The target is the bifunctional 3-phenylpropionate/cinnamic acid dioxygenase ferredoxin subunit.

Target sequence: MIFVGELSDIPVGESVRVQGRVAIAVFNVDGDLYAIDDTCTHQDASLSDGWLEGCAVECPLHAACFDLRTGQPSGPPAKTPVRTHQVVVDEDGAVYVNETDSAEATDTTESAQAGFEAAV

Starting nanobody, numbered sequentially along the chain: EVQLVESGGGQVETGGSLRLSCQASGSTFSIKGMAWFRQRPGKEREFVATINLSDGSITYGSSVKGRFTISRDNAKSTVYLQMNSLKPEDTAVYYCYALERHGQSWGQGTQVTVSS

Here is the predicted structure of the unmutated complex.
Amino acid sequence: MIFVGELSDIPVGESVRVQGRVAIAVFNVDGDLYAIDDTCTHQDASLSDGWLEGCAVECPLHAACFDLRTGQPSGPPAKTPVRTHQVVVDEDGAVYVNETDSAEATDTTESAQAGFEAAV
Amino acid sequence: EVQLVESGGGQVETGGSLRLSCQASGSTFSIKGMAWFRQRPGKEREFVATINLSDGSITYGSSVKGRFTISRDNAKSTVYLQMNSLKPEDTAVYYCYALERHGQSWGQGTQVTVSS
């Protein structure tokens, strides 16, 4: 797991970027934390620098939008989803990201992400 | 970019106390939170304590609650770890960690050794 910090380190409406195997963006939406790959699938832009609108983030370079819950793009210019990652907040309030897999093409734990893979 | 330097490590007897310091330098106004981790011999790095630098919210690992206290100097981006009632199992390299909006930083660590 990747340590992020304490829950209040990510105020509502804000995000941070942490480094796993790839960069991961963590967003706080109304007290709920969401983690996705930080690199926009349309172009190499940082989604943690993007505009947060509800449970969606808009890429700062090309107005591509992604649903934070599913990683699905909302339409052009993005066509490929970003991966989502599990956020764990322990009972003491420490925040971790469980980075989705080392086997990117064959993630068999994808039941929660099934719509993600199937929609590609 | 932030650089972290730990100090205050050393050797102490069981039941003793030690105070660690972590000095942040560079773009320190961008730091959201700071934390202490430790790596015991043959173990993976484990969480010890964290503090939010904006509101002062604090979280401790269960193995150190009641014995360790994290604090900060508001005038400087410096955090402390006061370690009381030390046990041999607290022997580890203690690492400072800082979270910024766009990255993470780790110190090089300071050795703490608790003798029987």

All structures and binding effects described here are computational predictions, and none comes from an experiment.

What does K32I do to the starting nanobody? Lys32, in CDR1, rests against the target's Asp9 and Val16 and forms a salt bridge with its Glu14.

Prediction: The candidate is strongly disfavored by the calculation, and the starting design remains the current lead. No reliable binding pose emerges. Isoleucine is short and uncharged, so losing the salt bridge is a plausible cause.

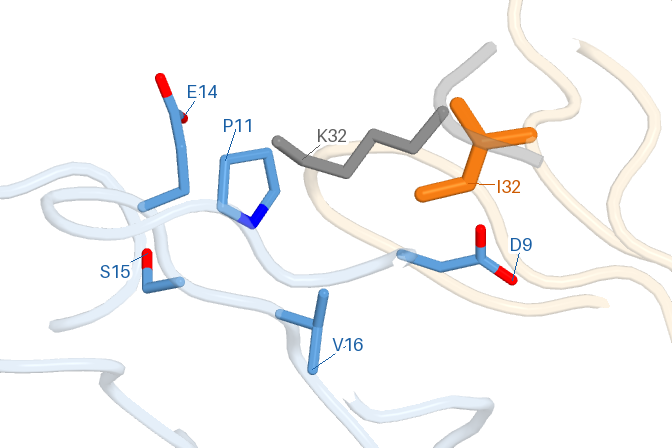
K32I, with the old side chain in gray, the new one in orange and target residues, including Asp9, Glu14 and Val16, in blue. Here and below, any dashes link polar atoms that lie close in one sampled model; the description keeps to bonds found in a majority of the models.

How does K32I/R101K compare with the starting design? Besides replacing Lys32, it changes Arg101 in CDR3, whose backbone hydrogen-bonds to that of the target's Arg17.

Prediction: Predicted affinity is higher, and this candidate becomes the current lead. Ile32 sits against the target's Asp9. Lys101 keeps the backbone pairing and adds hydrogen bonds to the target's Ser15 and Ser48, while the binder's Thr59 loses one to target Glu6. Since K32I alone fares badly, Lys101 makes the difference, perhaps because its compact amino group fits among these oxygens better than arginine's broad tip.

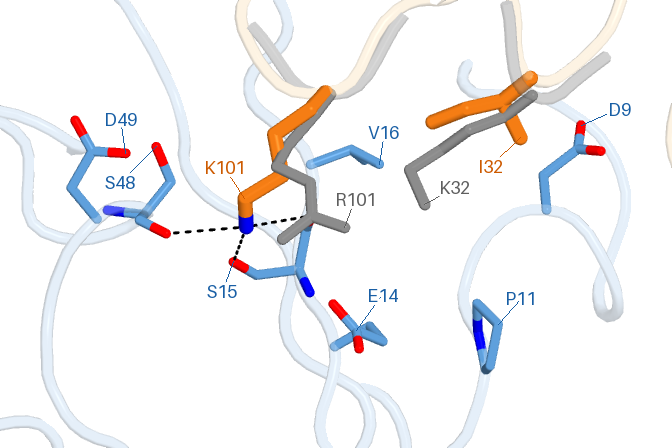
K32I/R101K near target residues Asp9, Glu14, Ser15, Val16, Ser48 and Asp49.

What follows from L99P in the current lead? Leu99, in CDR3, lies against the target's Val4 and Asp9.

Prediction: This is a much poorer predicted binder, with no dependable pose. Proline lacks leucine's reach toward the target's Val4, and it may also distort the loop by restricting the backbone.

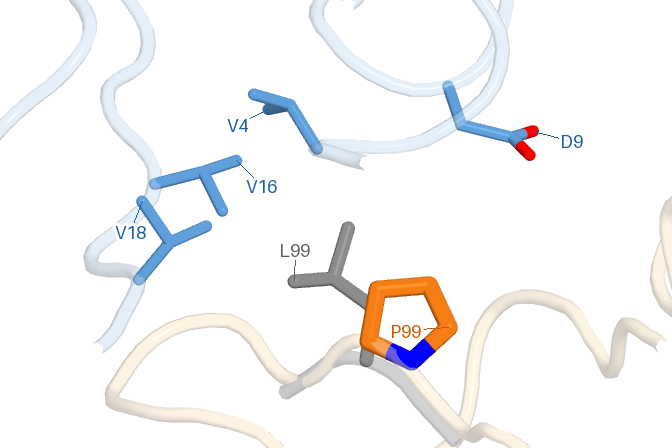
L99P beside target residues Val4, Asp9, Val16 and Val18.

How does the design respond to N52D? Asn52, in CDR2, touches the target's Glu6 and Ser8 and hydrogen-bonds with both, as well as with its Asp9.

Prediction: Predicted affinity falls sharply, and the complex cannot be modelled with confidence. Aspartate has nearly the same shape, but it probably suffers from exchanging a hydrogen-bond donor for a negative charge beside acidic target residues.

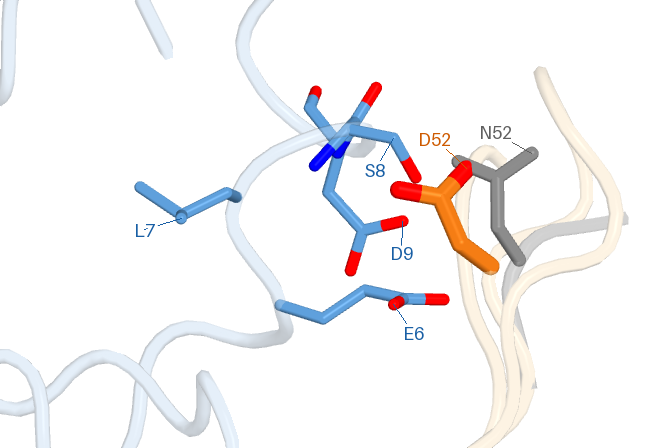
N52D, superimposed on the earlier design's pose, with target residues Glu6, Ser8 and Asp9.

What is the effect of A35G/G103F? Ala35, in CDR1, contacts the target's Phe3, while Gly103, in CDR3, only grazes its Arg17.

Prediction: The calculation heavily disfavors the pair and finds no convincing pose. Removing a methyl group could leave a gap beside the target's Phe3, or the new ring could crowd CDR3. The two effects cannot be separated here.

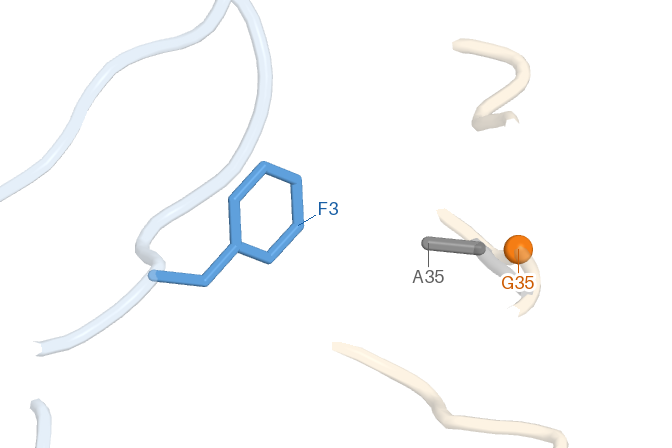
A35G from this candidate, placed on the earlier design's pose next to target Phe3.

What happens with E100A? Glu100, in CDR3, makes only slight contact with the target's Val16 and Arg17.

Prediction: Predicted affinity is essentially unchanged, so the current lead keeps Glu100. Alanine is equally peripheral. Elsewhere, the binder's Thr59 and Gly103 gain hydrogen bonds to target Glu6 and Arg17, respectively, while its Asn52 loses some contact with target Ser8. The glutamate side chain seems to contribute little.

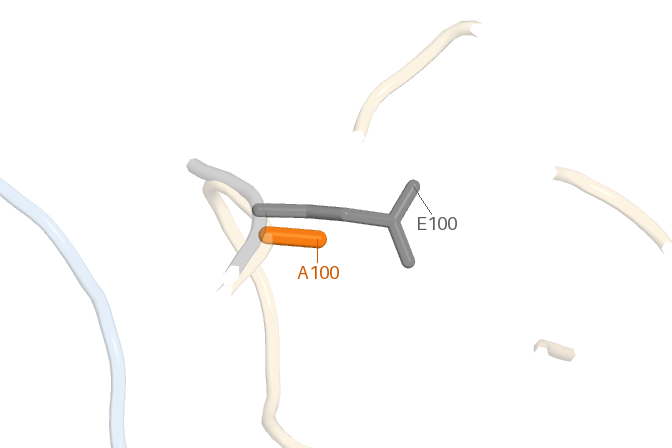
E100A, with no target residue near enough to be drawn.

Where does D55E leave the design? Asp55, in CDR2, sits close to the target's Glu6, which is also negatively charged.

Prediction: The candidate is a better predicted binder and takes over as the current lead. Glu55 brushes the target's Ser8, and the close approach to its Glu6 is gone. The longer side chain probably carries the same charge away from a repulsive neighbor.

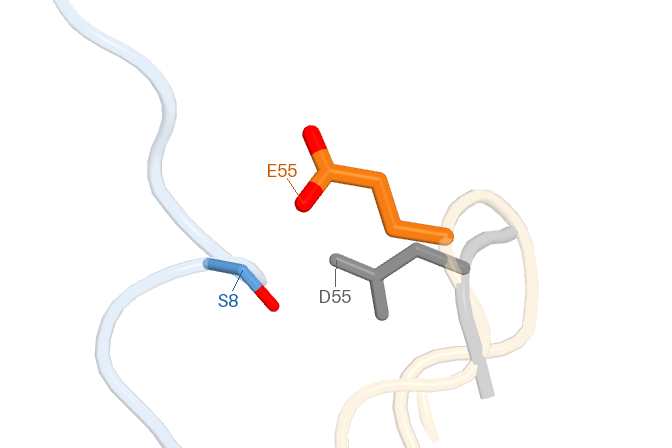
D55E alongside target Ser8.

What does Y97L change? Tyr97, at the base of CDR3, lies against the target's Phe3 and Val4 and hydrogen-bonds to their backbone.

Prediction: Predicted affinity is far lower, and no trustworthy pose is found. Leucine remains hydrophobic but has neither the flat ring nor the hydroxyl, which suggests that hydrophobicity alone is insufficient on this target strand.

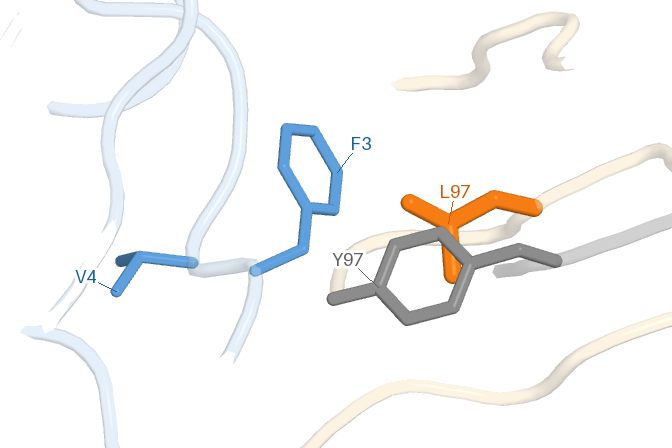
Y97L with target residues Phe3 and Val4.

How does I58T fare? Ile58, in CDR2, has no consistent contact with the target.

Prediction: The calculation favors this replacement, which joins K32I, R101K and D55E in the current lead. Thr58 itself hardly reaches the target's Glu6, but its neighbors gain hydrogen bonds: Ser57 to target Glu6 and Ser8, and the Thr59 backbone to target Glu6. The benefit looks indirect, as though the smaller, more polar residue lets this stretch settle against the target.

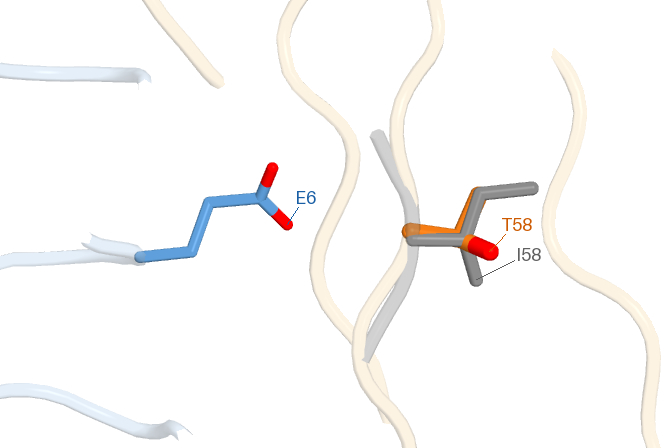
I58T near target Glu6.

What comes of N52V/L99F? In the current lead, Asn52 hydrogen-bonds to the target's Asp9 and the backbone of its Ser8, and Leu99 contacts its Val4 and Asp9.

Prediction: The result is a far poorer predicted binder without a credible pose. Valine's side chain cannot form hydrogen bonds, and phenylalanine may fit badly in leucine's space. Either or both could be responsible.

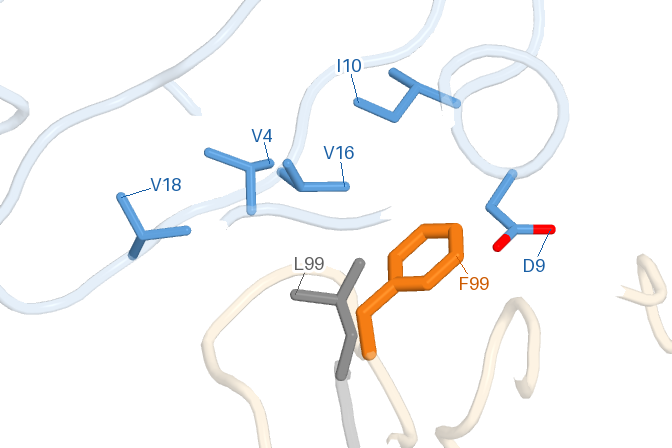
L99F from this candidate, among target residues Val4, Asp9, Ile10, Val16 and Val18.

And what about L99W on its own? It puts a double ring where Leu99 meets the target's Val4 and Asp9.

Prediction: This candidate is strongly disfavored, and its placement on the target is unresolved. Together with the proline and phenylalanine candidates, it suggests that the site suits a flexible, medium-sized aliphatic side chain better than a ring.

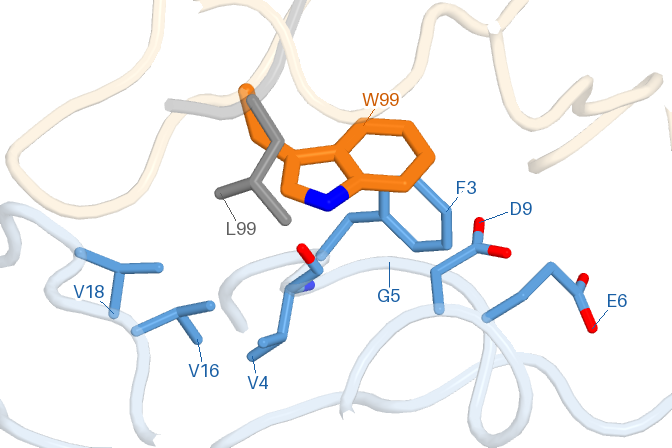
L99W amid target residues including Phe3, Val4, Asp9, Val16 and Val18.

How does Y97W compare with the current lead? It exchanges one aromatic residue for another where Tyr97 covers the target's Phe3 and Val4 and bonds to their backbone.

Prediction: Predicted affinity drops steeply. Trp97 touches the target's Phe3, Val4 and Gly5, but the backbone hydrogen bonds vanish. The binder also loses contacts from Phe47 to target Ala94 and from Leu99 to target Val4, along with the Thr59 backbone bond to target Glu6. The larger ring appears to disturb the fit without replacing tyrosine's hydroxyl.

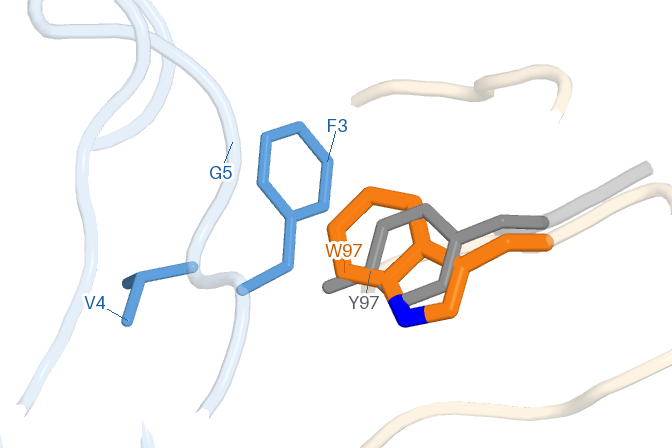
Y97W against target residues Phe3, Val4 and Gly5.

What does T50V/E100G bring? Thr50, in CDR2, leans on the target's Glu6, while Glu100 skims its Val16 and Arg17.

Prediction: The pair is a poorer predicted binder. Val50 touches the target's Phe3, Gly5 and Glu6, and Gly100 stays marginal. The binder's Asn52, Gly103 and Gln104 gain contacts, but Thr59 loses its hydrogen bonds to target Glu6, and Gln104 loses its bond to the target's Phe3 backbone. Those losses may outweigh the gains, though neither replacement can be singled out.

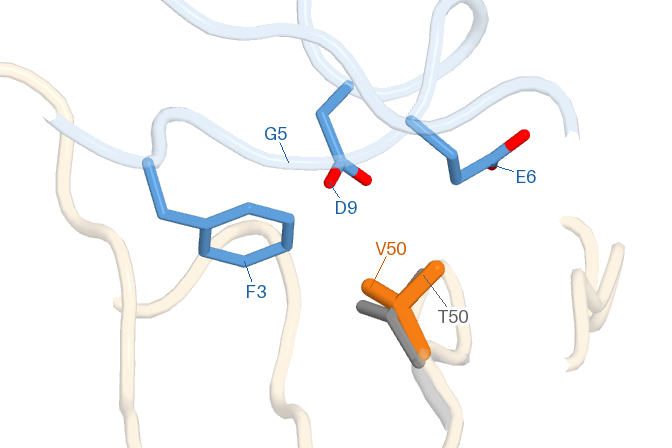
T50V from this candidate, with target residues Phe3, Gly5, Glu6 and Asp9.

What is the outcome of Y97S? It places a small hydroxyl-bearing side chain where Tyr97 contacts and hydrogen-bonds to the target's Phe3 and Val4.

Prediction: The calculation strongly disfavors it and yields no reliable pose. Serine is probably too short to reach the target backbone or cover the surface. The leucine, tryptophan and serine results together point to a need for both tyrosine's shape and its well-placed hydroxyl.

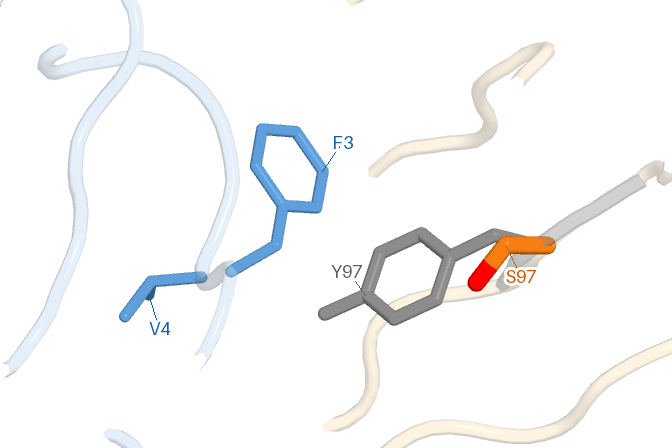
Y97S, overlaid on the earlier design's pose, with target residues Phe3 and Val4.

How is the design affected by N52K/K101W? Asn52 hydrogen-bonds to the target's Ser8 and Asp9, and Lys101 to its Ser15, Ser48 and Arg17.

Prediction: Predicted affinity is much lower, with no well-defined complex. Lysine at 52 complements the nearby charge but may be too long for asparagine's close bonds, while tryptophan at 101 removes the amino group that engages the target's serines. Their separate costs are unknown.

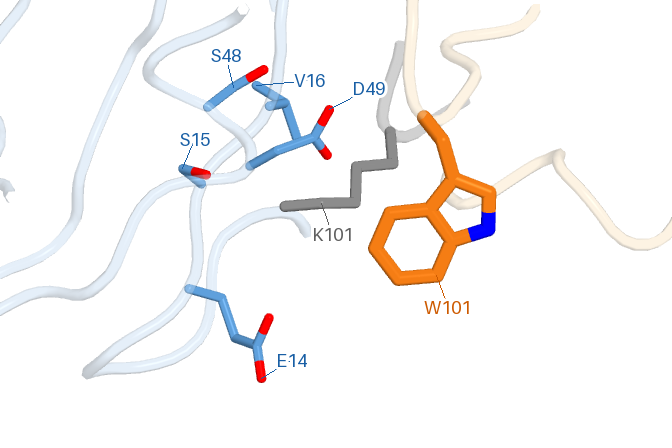
K101W from this candidate, set on the earlier design's pose near target residues Glu14, Ser15, Ser48 and Asp49.

What results from I32G/Q104H? Ile32 touches the target's Asp9. Gln104, in CDR3, rests on the target's Val18 and hydrogen-bonds to the backbone of its Phe3 and Gln19.

Prediction: This is a markedly poorer predicted binder, and its pose is uncertain. Glycine gives up side-chain contact and may loosen CDR1, while histidine may be unable to bridge the target strands as glutamine does. Either change could explain the result.

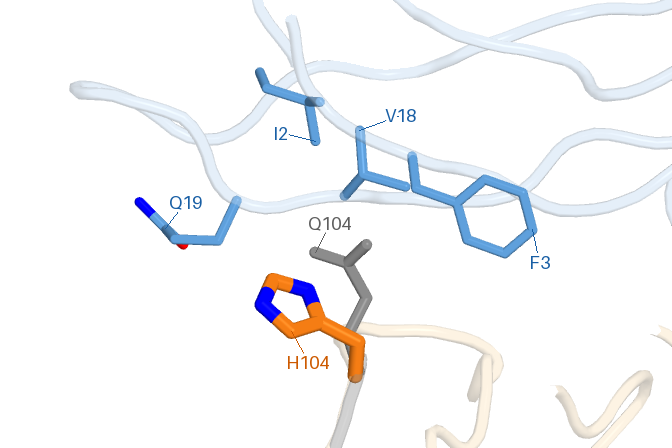
Q104H from this candidate, superimposed on the earlier design's pose with target residues Ile2, Phe3, Val18 and Gln19.

What does T50Y do? It introduces a large aromatic side chain where Thr50 contacts the target's Glu6.

Prediction: Predicted affinity is substantially lower. Tyr50 touches the target's Phe3, Gly5, Glu6 and Asp9 and hydrogen-bonds to that aspartate, and the binder's Gly103 and Gln104 gain contacts. However, its Asn52 and Ser57 lose hydrogen bonds to target Ser8, and its Phe47 leaves target Ala94. The ring probably displaces its neighbors, so more contact at one position need not improve the whole interface.

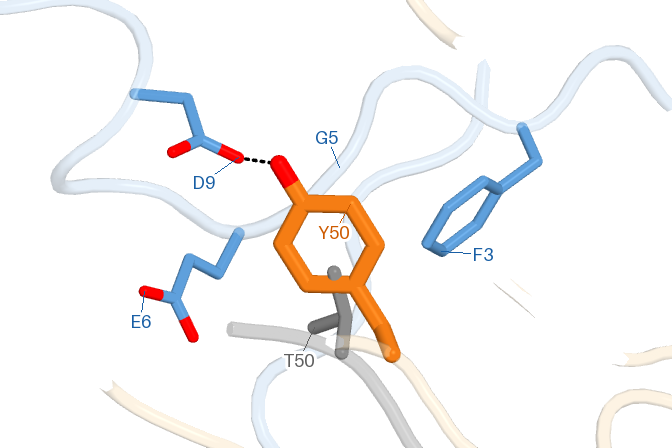
T50Y beside target residues Phe3, Gly5, Glu6 and Asp9.

How does G33N/T59Y perform? Gly33, in CDR1, lightly touches the target's Asp9. Thr59, in CDR2, hydrogen-bonds to the target's Glu6 and lies against its Asp92 and Gly93.

Prediction: The pair is heavily disfavored by the calculation, and no convincing pose is obtained. Both replacements add bulk, and tyrosine would put its hydroxyl far from where threonine holds it. Crowding or lost hydrogen bonds are plausible, but neither replacement is tested alone.

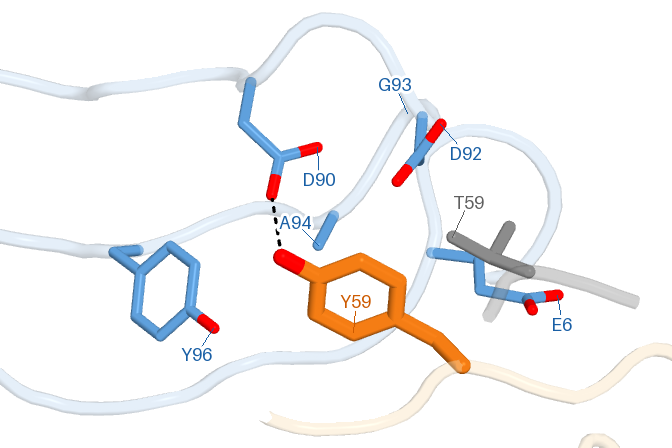
T59Y from this candidate, near target residues Glu6, Asp92, Gly93 and Ala94.

The best design overall is K32I/D55E/I58T/R101K, a far better predicted binder than the starting nanobody, with a confidently modelled interface.

Its sequence is: EVQLVESGGGQVETGGSLRLSCQASGSTFSIIGMAWFRQRPGKEREFVATINLSEGSTTYGSSVKGRFTISRDNAKSTVYLQMNSLKPEDTAVYYCYALEKHGQSWGQGTQVTVSS

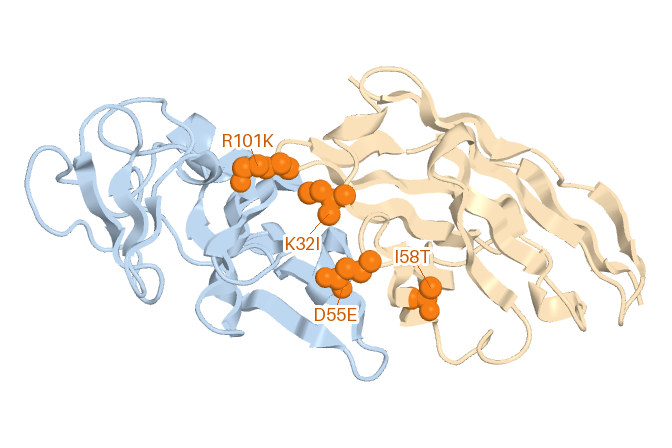
The whole final complex, with the target in pale blue, the binder in pale orange and the side chains that differ from the start as orange spheres.

Against this target, the predictions favor a closely fitted hydrophobic center surrounded by hydrogen bonds. The binder's Ala35 and framework residues Phe37 and Phe47 meet the target's Phe3. Tyrosine is preferred at 97, where it both covers target Phe3 and Val4 and bonds to their backbone, and leucine is preferred at 99, against target Val4 and Asp9.

Along the target's Glu6, Ser8 and Asp9, the predictions favor compact, neutral, polar binder residues: Thr50, Asn52, Ser57 and Thr59, supported by Thr58. Glutamate is preferred to aspartate at 55, apparently because it stays clear of target Glu6. The binder's Ser62 and Lys65 add a hydrogen bond and a salt bridge to target Asp92, though neither is varied here.

In CDR3, the favored design uses Lys101 to reach target Ser15, Ser48 and the Arg17 backbone, His102 to engage target Arg17 and Asp49, and Gln104 to link the backbones of target Phe3 and Gln19. Position 100 tolerates alanine, whereas Ile32 is supported only in combination with Lys101.

The predictions argue against a negative charge at 52, proline or aromatic rings at 99, a bulky ring at 50, and giving up tyrosine at 97. They favor modest replacements that preserve the center and improve the hydrogen bonds around it.